Designing a minibinder against TusB

The target is the sulfur relay protein TusB from the Asgard group.

Target sequence: MSHSRVVVDMMKYLIWLSSDCRDLTEIVGALKKGGHEVGILLVQDGTYLADKGCSESKKLKEFGTKLYASKHHVEERGIGNRLTTVVELVDVGKVVDVIMEEYDKVISL

Starting binder, 80 residues: MSLEKLEKRLKRLKKITEAFDKLEEVGSGFAALYDKKTGKITPLGPPASEEIYEKYVKYMKELFELMKEYYEEEIEEAKQ

Here is the predicted structure of the unmutated complex.
Amino acid sequence: MSHSRVVVDMMKYLIWLSSDCRDLTEIVGALKKGGHEVGILLVQDGTYLADKGCSESKKLKEFGTKLYASKHHVEERGIGNRLTTVVELVDVGKVVDVIMEEYDKVISL
Amino acid sequence: MSLEKLEKRLKRLKKITEAFDKLEEVGSGFAALYDKKTGKITPLGPPASEEIYEKYVKYMKELFELMKEYYEEEIEEAKQ
Repeated sequence: MSHSRVVVDMMKYLIWLSSDCRDLTEIVGALKKGGHEVGILLVQDGTYLADKGCSESKKLKEFGTKLYASKHHVEERGIGNRLTTVVELVDVGKVVDVIMEEYDKVISL
Repeated sequence: MSLEKLEKRLKRLKKITEAFDKLEEVGSGFAALYDKKTGKITPLGPPASEEIYEKYVKYMKELFELMKEYYEEEIEEAKQ
């Protein structure tokens, strides 16, 4: 018998998406399989992933992750009336709070 | 909160917004990992060019440093 130390610590990853309408299934899956918590923050053109017109937007609901989108970038793109209902709109101050309080690592895509 | 403190907070948030804009100007498609604790940025794939890589790392680091400074000031003011 041994007190084996856990080899991999759980980490909290925030996916920072600035790319248009990208399929996040593989990266979310890999992080969850590794025992990590995952959140998604959509910024700039990444906000289009939450647009009802994006083919990948339906998958966002299925991930079961916390989902945020920059309010400013959504307004700049005029897509506020087209977003999925699972996305929390956040201003810049809230973005900072989320990153600094809730996550260990940020994966920029 | 005093007017002076509010103005200072808004100025910091404006710098963060501007840093977002600078990062967007570098372009998309460069995957990187930012470790909040160490401040280290690690590429997760080849960049389109070394020039794009250098700008992205510089601007991402600048953005996160500004966010950290804003957050630390907010925590310090909450203690008062």

The site spans both strands and helices of the target. Its strands present W16, V43 and the stretch from V106 to S108. One helical segment adds the nonpolar V92, V96, I99 and M100, while Q44, H73 and R77 make up a more polar flank. The binder meets this surface with two helices and a strand that pairs with the target's backbone.

All complexes here are computer models, and the binding outcomes are predictions drawn from them, with nothing measured. Each trial mutates the working design, meaning the best binder so far, and is compared with it. Mutations always refer to the binder.

1. For the Y59D variant, the predicted strength of binding shrinks sharply. The binder's Y59, in helix 2, has no stable contact with the target, yet with aspartate there the complex cannot be modelled with confidence. Contacts do not explain this. The tyrosine may support the binder's own fold, a job that a short, charged side chain would do poorly. The starting binder remains the working design.

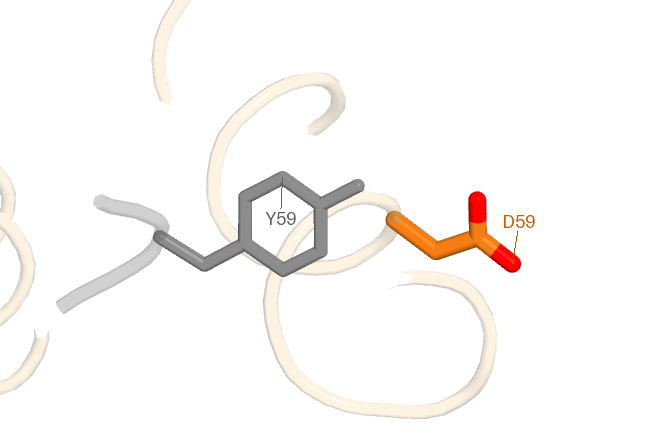
Y59D laid onto the earlier design's pose, with the old side chain gray and the new one orange; target residues, blue in these close-ups, are too distant to appear. These views use one predicted model apiece and draw its polar contacts as dashes; only those that persist from model to model count as bonds in the text.

2. With G45E in place, binding is predicted to be stronger than for the working design. Neither glycine nor glutamate at this loop position keeps a hold on the target, but the binder's F30 gains a backbone hydrogen bond to target S108. Replacing a flexible glycine may steady the loop and, indirectly, the nearby strand. G45E is carried forward.

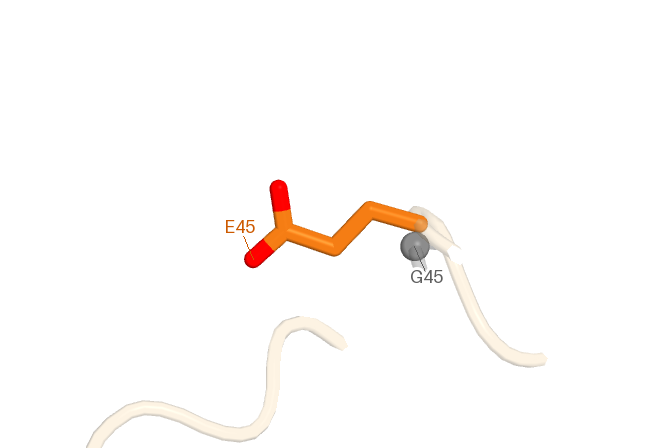
G45E, with no target residue near enough to be drawn.

3. Together, L44I and Y59D render the binder far less sticky toward the target in the model. In the loop, isoleucine rests against target I107, which leucine only grazes. The binder's D59 makes a backbone hydrogen bond to target Q44 but sits near the like charge of target D45, and the F30 bond to S108 disappears. Given trial 1, Y59D is the likelier cause, and the value of L44I stays unknown. Neither is kept.

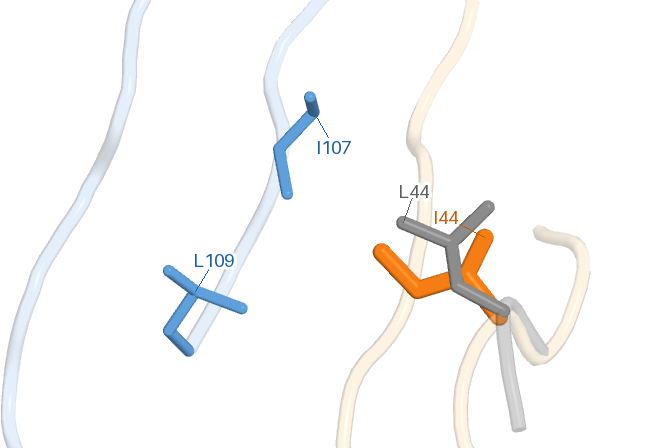
L44I beside target I107 and L109.

4. Predicted binding after L44Y and L63P is far worse than that of the working design. Beforehand, the binder's L44 brushes target I107 and its L63 lies against target W16; afterwards there is no reliable placement of the binder. Proline lacks a backbone NH and probably disrupts helix 2, although the bulkier tyrosine in the loop could also contribute. Both are discarded.

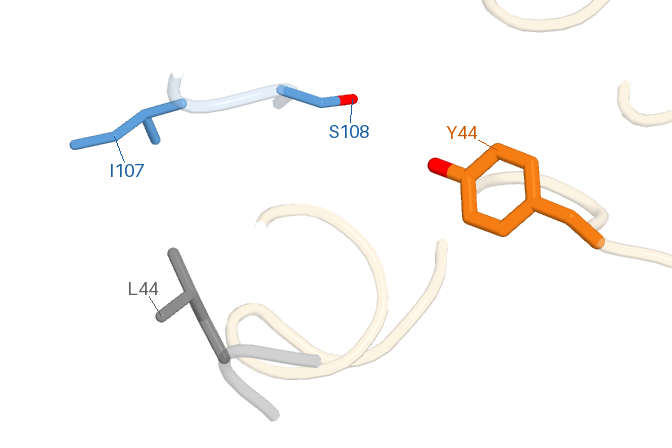
L44Y laid onto the earlier design's pose, near target I107 and S108.

5. In the L23E and Y56R variant, computed recognition of the target is about equal to that of the working design. Binder position 23, in helix 1, stays out of the interface. In helix 2, arginine gives up the tyrosine's hydrogen bond to target S108 and approaches the positive target R22. The binder shifts: its I16 and F20 lose nonpolar contacts, while its R12 reaches target M100 and forms a salt bridge with E101. The gains and losses appear to cancel, and the working design stands.

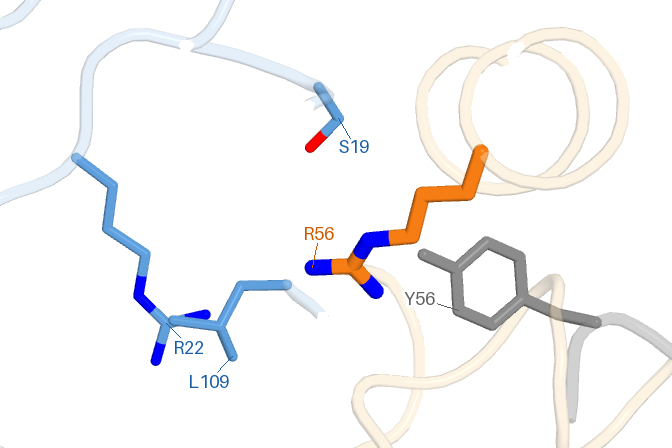
Y56R near target S19, R22 and L109, with the old binder laid onto the new pose.

6. The A31K and A32T variant is predicted to outperform the working design in binding. Both positions lie in the binder's pairing strand. Lysine reaches along target L109, which alanine scarcely meets, despite coming near the positive R22. Threonine keeps the backbone pairing with target S108 and adds hydrogen bonding to it. The binder's M60 moves from S108 to target W16, and F30 loses its bond to S108. Threonine also suits strands better than alanine does, but the credit cannot be divided. Both mutations are carried forward.

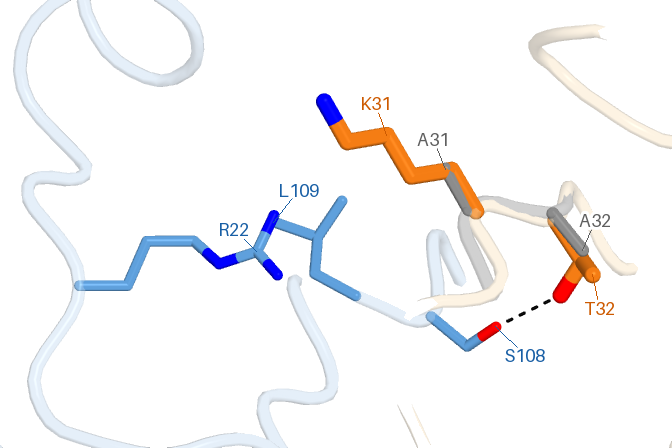
A31K and A32T with target R22, S108 and L109.

7. For the L33E and K68W variant, the expected strength of binding falls. Glutamate in the binder's strand keeps the contact with target K105 and adds a salt bridge to it. Tryptophan in helix 2 meets target M100, as lysine does. The contacts alone do not account for the decline, and they show that a new salt bridge is no guarantee of improvement. The pair is dropped.

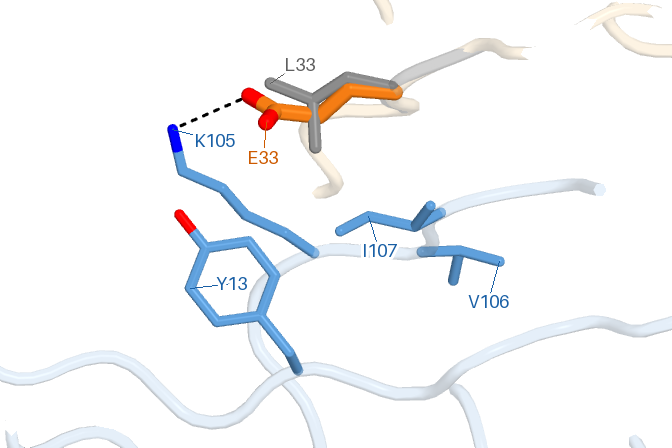
L33E among target Y13, K105, V106 and I107.

8. With L33V and Y71L in place, modelled binding is weaker than for the working design. The shorter valine in the strand loses target K105 and only skims V106 and I107. In helix 2, leucine still touches target M100 and E101 and adds V96, but cannot make the tyrosine's hydrogen bond to E101. The binder's K36 also loses its backbone pairing with target D104. Either mutation could be responsible, and neither is kept.

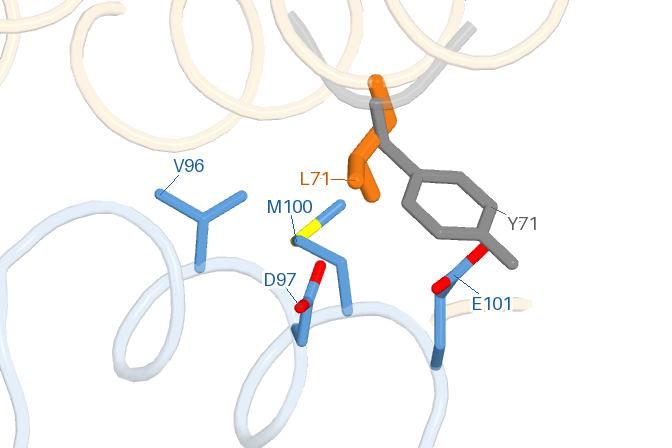
Y71L with target V96, D97, M100 and E101.

9. K31Y and F64H make the binder stickier toward the target, by prediction. In the strand, tyrosine removes the positive charge near target R22 and spreads across target I27, I107 and L109, a nonpolar patch well suited to a ring. In helix 2, histidine gives up the phenylalanine's contacts with target W16, I99 and V106 and hardly reaches M100. Helix 1 gains contacts with target H72, V95 and V96, while the binder's L33 and D35 let go of K105. K31Y looks the more natural source of the gain, but it is not tested alone. Both are carried forward.

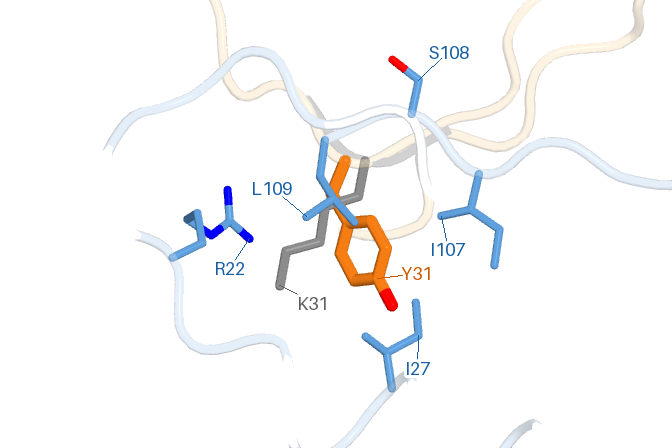
K31Y with target R22, I27, I107, S108 and L109.

10. Computed binding after Y34W is worse than that of the working design. The binder's Y34 now lies against target W16, I99 and V106, the residues that F64 used to cover. Tryptophan preserves the strand pairing but retains only V106 of these, and helix 1 loses target V95 and V96. Restored contacts with K105 do not make up for it. The larger ring probably fits this space less well, and tyrosine stays.

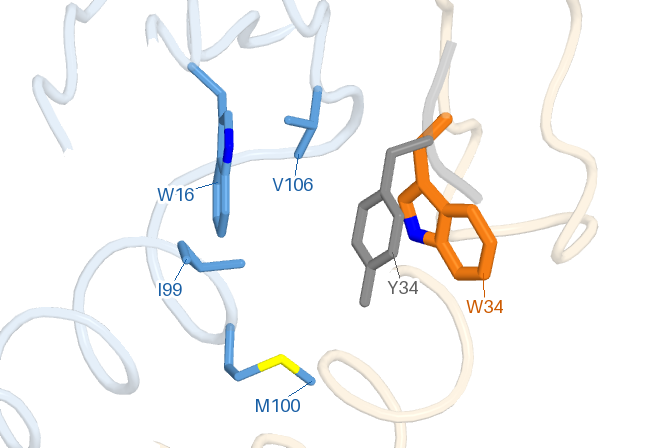
Y34W with target W16, I99, M100 and V106.

11. In the T17F and D21H variant, predicted recognition of the target is poorer than in the working design. Both changes are in helix 1. Phenylalanine keeps the threonine's contact with target H72 and adds V92. Histidine removes a negative charge near target E76 and just brushes Q44. Both look favorable on paper, so the contacts leave this result unexplained. Neither is kept.

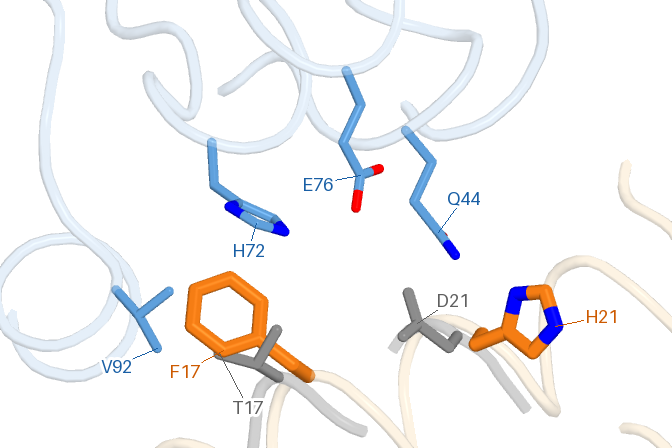
T17F and D21H with target Q44, H72, E76 and V92.

12. The L33K and K36E variant is predicted to underperform the working design by a wide margin. L33 has little contact with the target at this stage, but the binder's loop residue K36 lies along target M100 and hydrogen bonds to the backbone of M100 and Y103. The variant yields no trustworthy complex. A plausible reason is that glutamate cannot donate to backbone carbonyls as lysine can, and sits poorly near the acidic target E101 and D104. The new K33 may also repel target K105. Both are discarded.

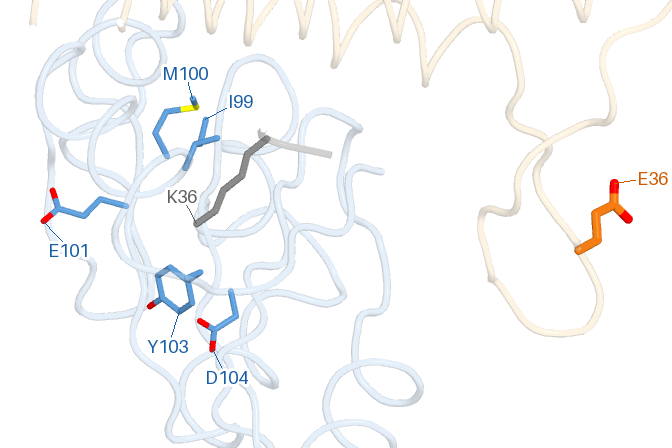
K36E laid onto the earlier design's pose, with target I99, M100, E101, Y103 and D104.

13. For the F20Y variant, the modelled strength of binding shrinks greatly. The binder's F20, in helix 1, nestles among target W16, V43, Q44, H73 and V95. Tyrosine retains W16, H73 and the backbone hydrogen bond to Q44 but loses both valines, and the binder's Y34 comes away from target W16 and I99. The pocket seems to have no room for an added hydroxyl, so that one atom unsettles other parts of the interface. Phenylalanine stays.

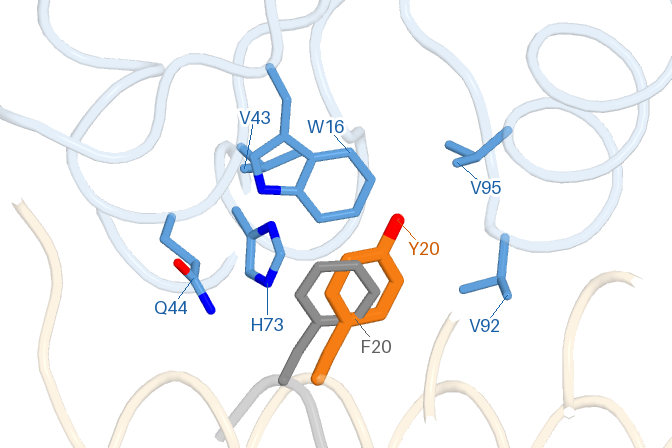
F20Y among target W16, V43, Q44, H73, V92 and V95.

14. With Y34W and Y59D in place, binding is expected to be far weaker than for the working design. This time the binder's W34 touches target I99 as well as V106, but it again misses W16. The drop exceeds that for Y34W alone, which points to an added cost from Y59D. Since D59 has no lasting target contact here, the repulsion seen in trial 3 cannot be the general explanation, and damage within the binder fits better. The pair is dropped.

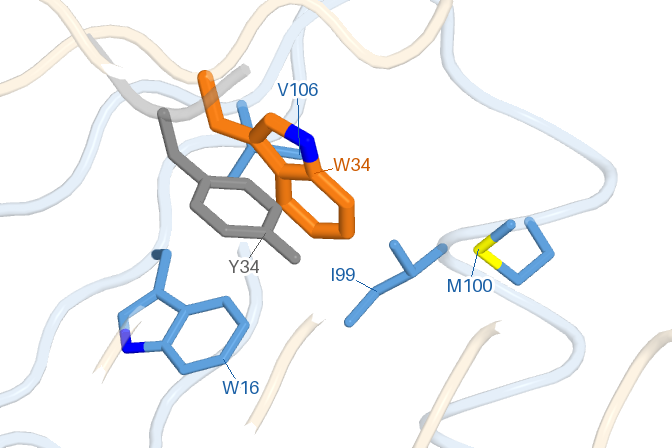
Y34W, in the variant that also carries Y59D, with target W16, I99, M100 and V106.

15. F30G and Y70T render the binder less sticky toward the target in the prediction. Binder loop position 30 only skirts target S108 and L109 with either residue. In helix 2, threonine keeps target V96 but loses the tyrosine's contact with G93. The binder's I16 also loses V96, and its E74 comes near the like charge of target D97. Thinner coverage of the target helix or a floppier loop could each be to blame. Neither mutation is kept.

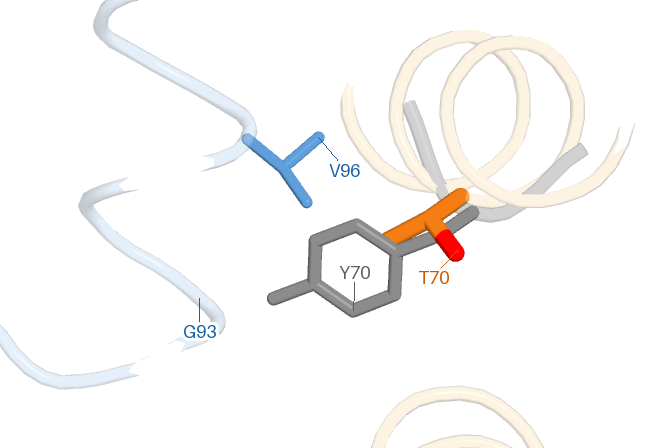
Y70T beside target G93 and V96.

16. Predicted binding after L13E and I16W is far worse than that of the working design. In helix 1, the binder's L13 and I16 both rest on target V92, and I16 also covers V96. The model cannot place the variant with any certainty. A charge against a nonpolar surface and a bulky ring in an isoleucine's space are both plausible causes. Both are discarded.

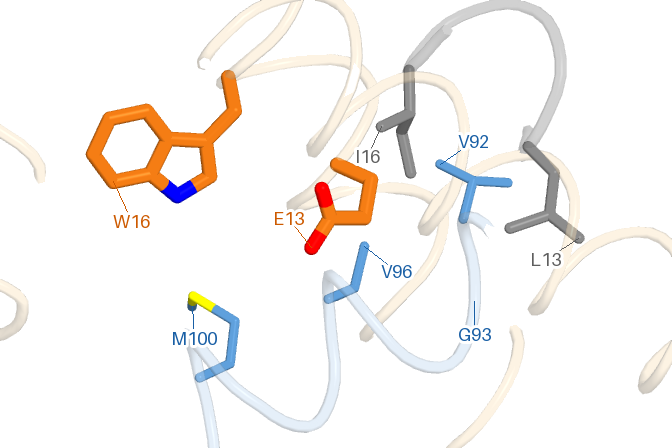
L13E and I16W laid onto the earlier design's pose, with target V92, G93, V96 and M100.

17. In the E24D and Y34R variant, modelled recognition of the target is much poorer than in the working design. In helix 1, aspartate keeps the salt bridge to target R77 and hydrogen bonds to Q44. In the strand, arginine keeps the backbone pairing and touches target W16 and V106, but loses I99. Placing a charge in this nonpolar cluster is the likelier problem, though E24D is not tested separately. The working design stands.

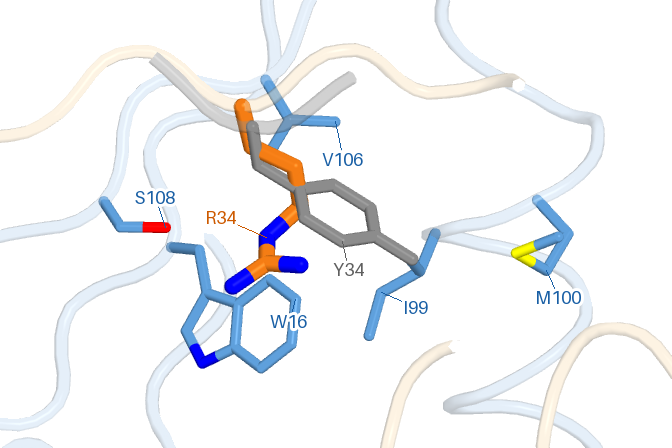
Y34R with target W16, I99, M100, V106 and S108.

18. The F20I and Y34L variant underperforms the working design in computed binding. Both binder residues keep their backbone hydrogen bonds, but isoleucine's side chain retains only target W16, and leucine's only V106. Being nonpolar is apparently not enough, since these smaller side chains cover less surface than the rings they replace. The pair is dropped.

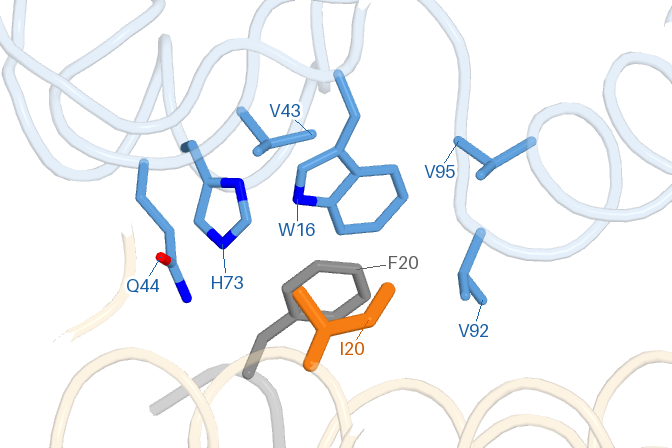
F20I among target W16, V43, Q44, H73, V92 and V95.

19. For the E24S variant, the predicted strength of binding declines. Serine in helix 1 still touches target Q44 and avoids the like charges of target D45 and E76, but it forfeits the salt bridge with R77. That bridge evidently counts for more than the neighboring repulsion. Glutamate stays.

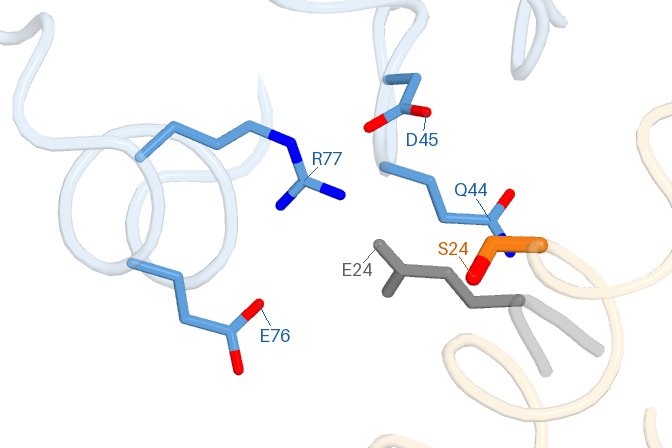
E24S with target Q44, D45, E76 and R77.

The best design overall comes from trial 9 and differs from the start by A31Y, A32T, G45E and F64H. It is predicted to bind far better than the starting binder, and its interface is modelled with confidence.

Final binder: MSLEKLEKRLKRLKKITEAFDKLEEVGSGFYTLYDKKTGKITPLEPPASEEIYEKYVKYMKELHELMKEYYEEEIEEAKQ

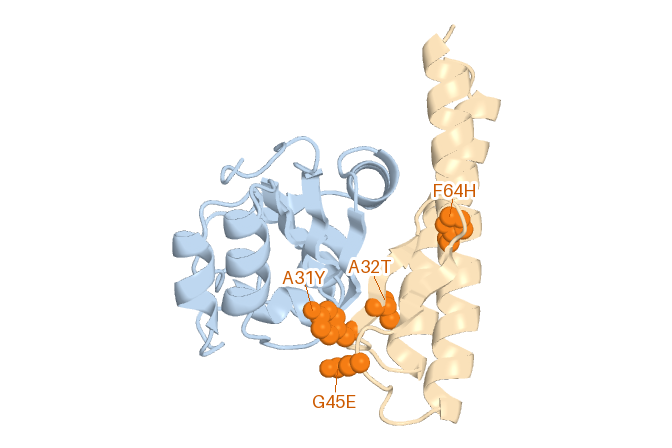
The whole final complex, with the target pale blue, the binder pale orange and the side chains that differ from the start as orange spheres.

The predictions favor a binder that pairs a strand with target V106 and S108 and covers the nonpolar surface on both sides of it. The clearest side chain preferences are phenylalanine at binder position 20, in the pocket by target W16, V43 and V95, and tyrosine at 34, against target W16, I99 and V106. Tyrosine at 31, over target I27, I107 and L109, and threonine at 32 are also favored, though each arrives alongside another mutation.

Around this core, the models favor keeping the binder's L13 and I16 against target V92, M60 and L63 against target W16, and M67, Y70 and Y71 along the target helix from G93 to E101. Much of this rests on contacts and paired mutations. At the edges, they favor an acidic residue at binder position 24 for target R77 and lysine at 36 for the target backbone at M100 and Y103. Away from direct contact, they favor tyrosine at 59 and glutamate over glycine at 45.

The changes to avoid, on these predictions, are enlarging or shrinking the rings at binder positions 20 and 34, putting charges against the nonpolar surface, placing proline in helix 2, and replacing Y59 with aspartate even though it makes no steady contact with the target.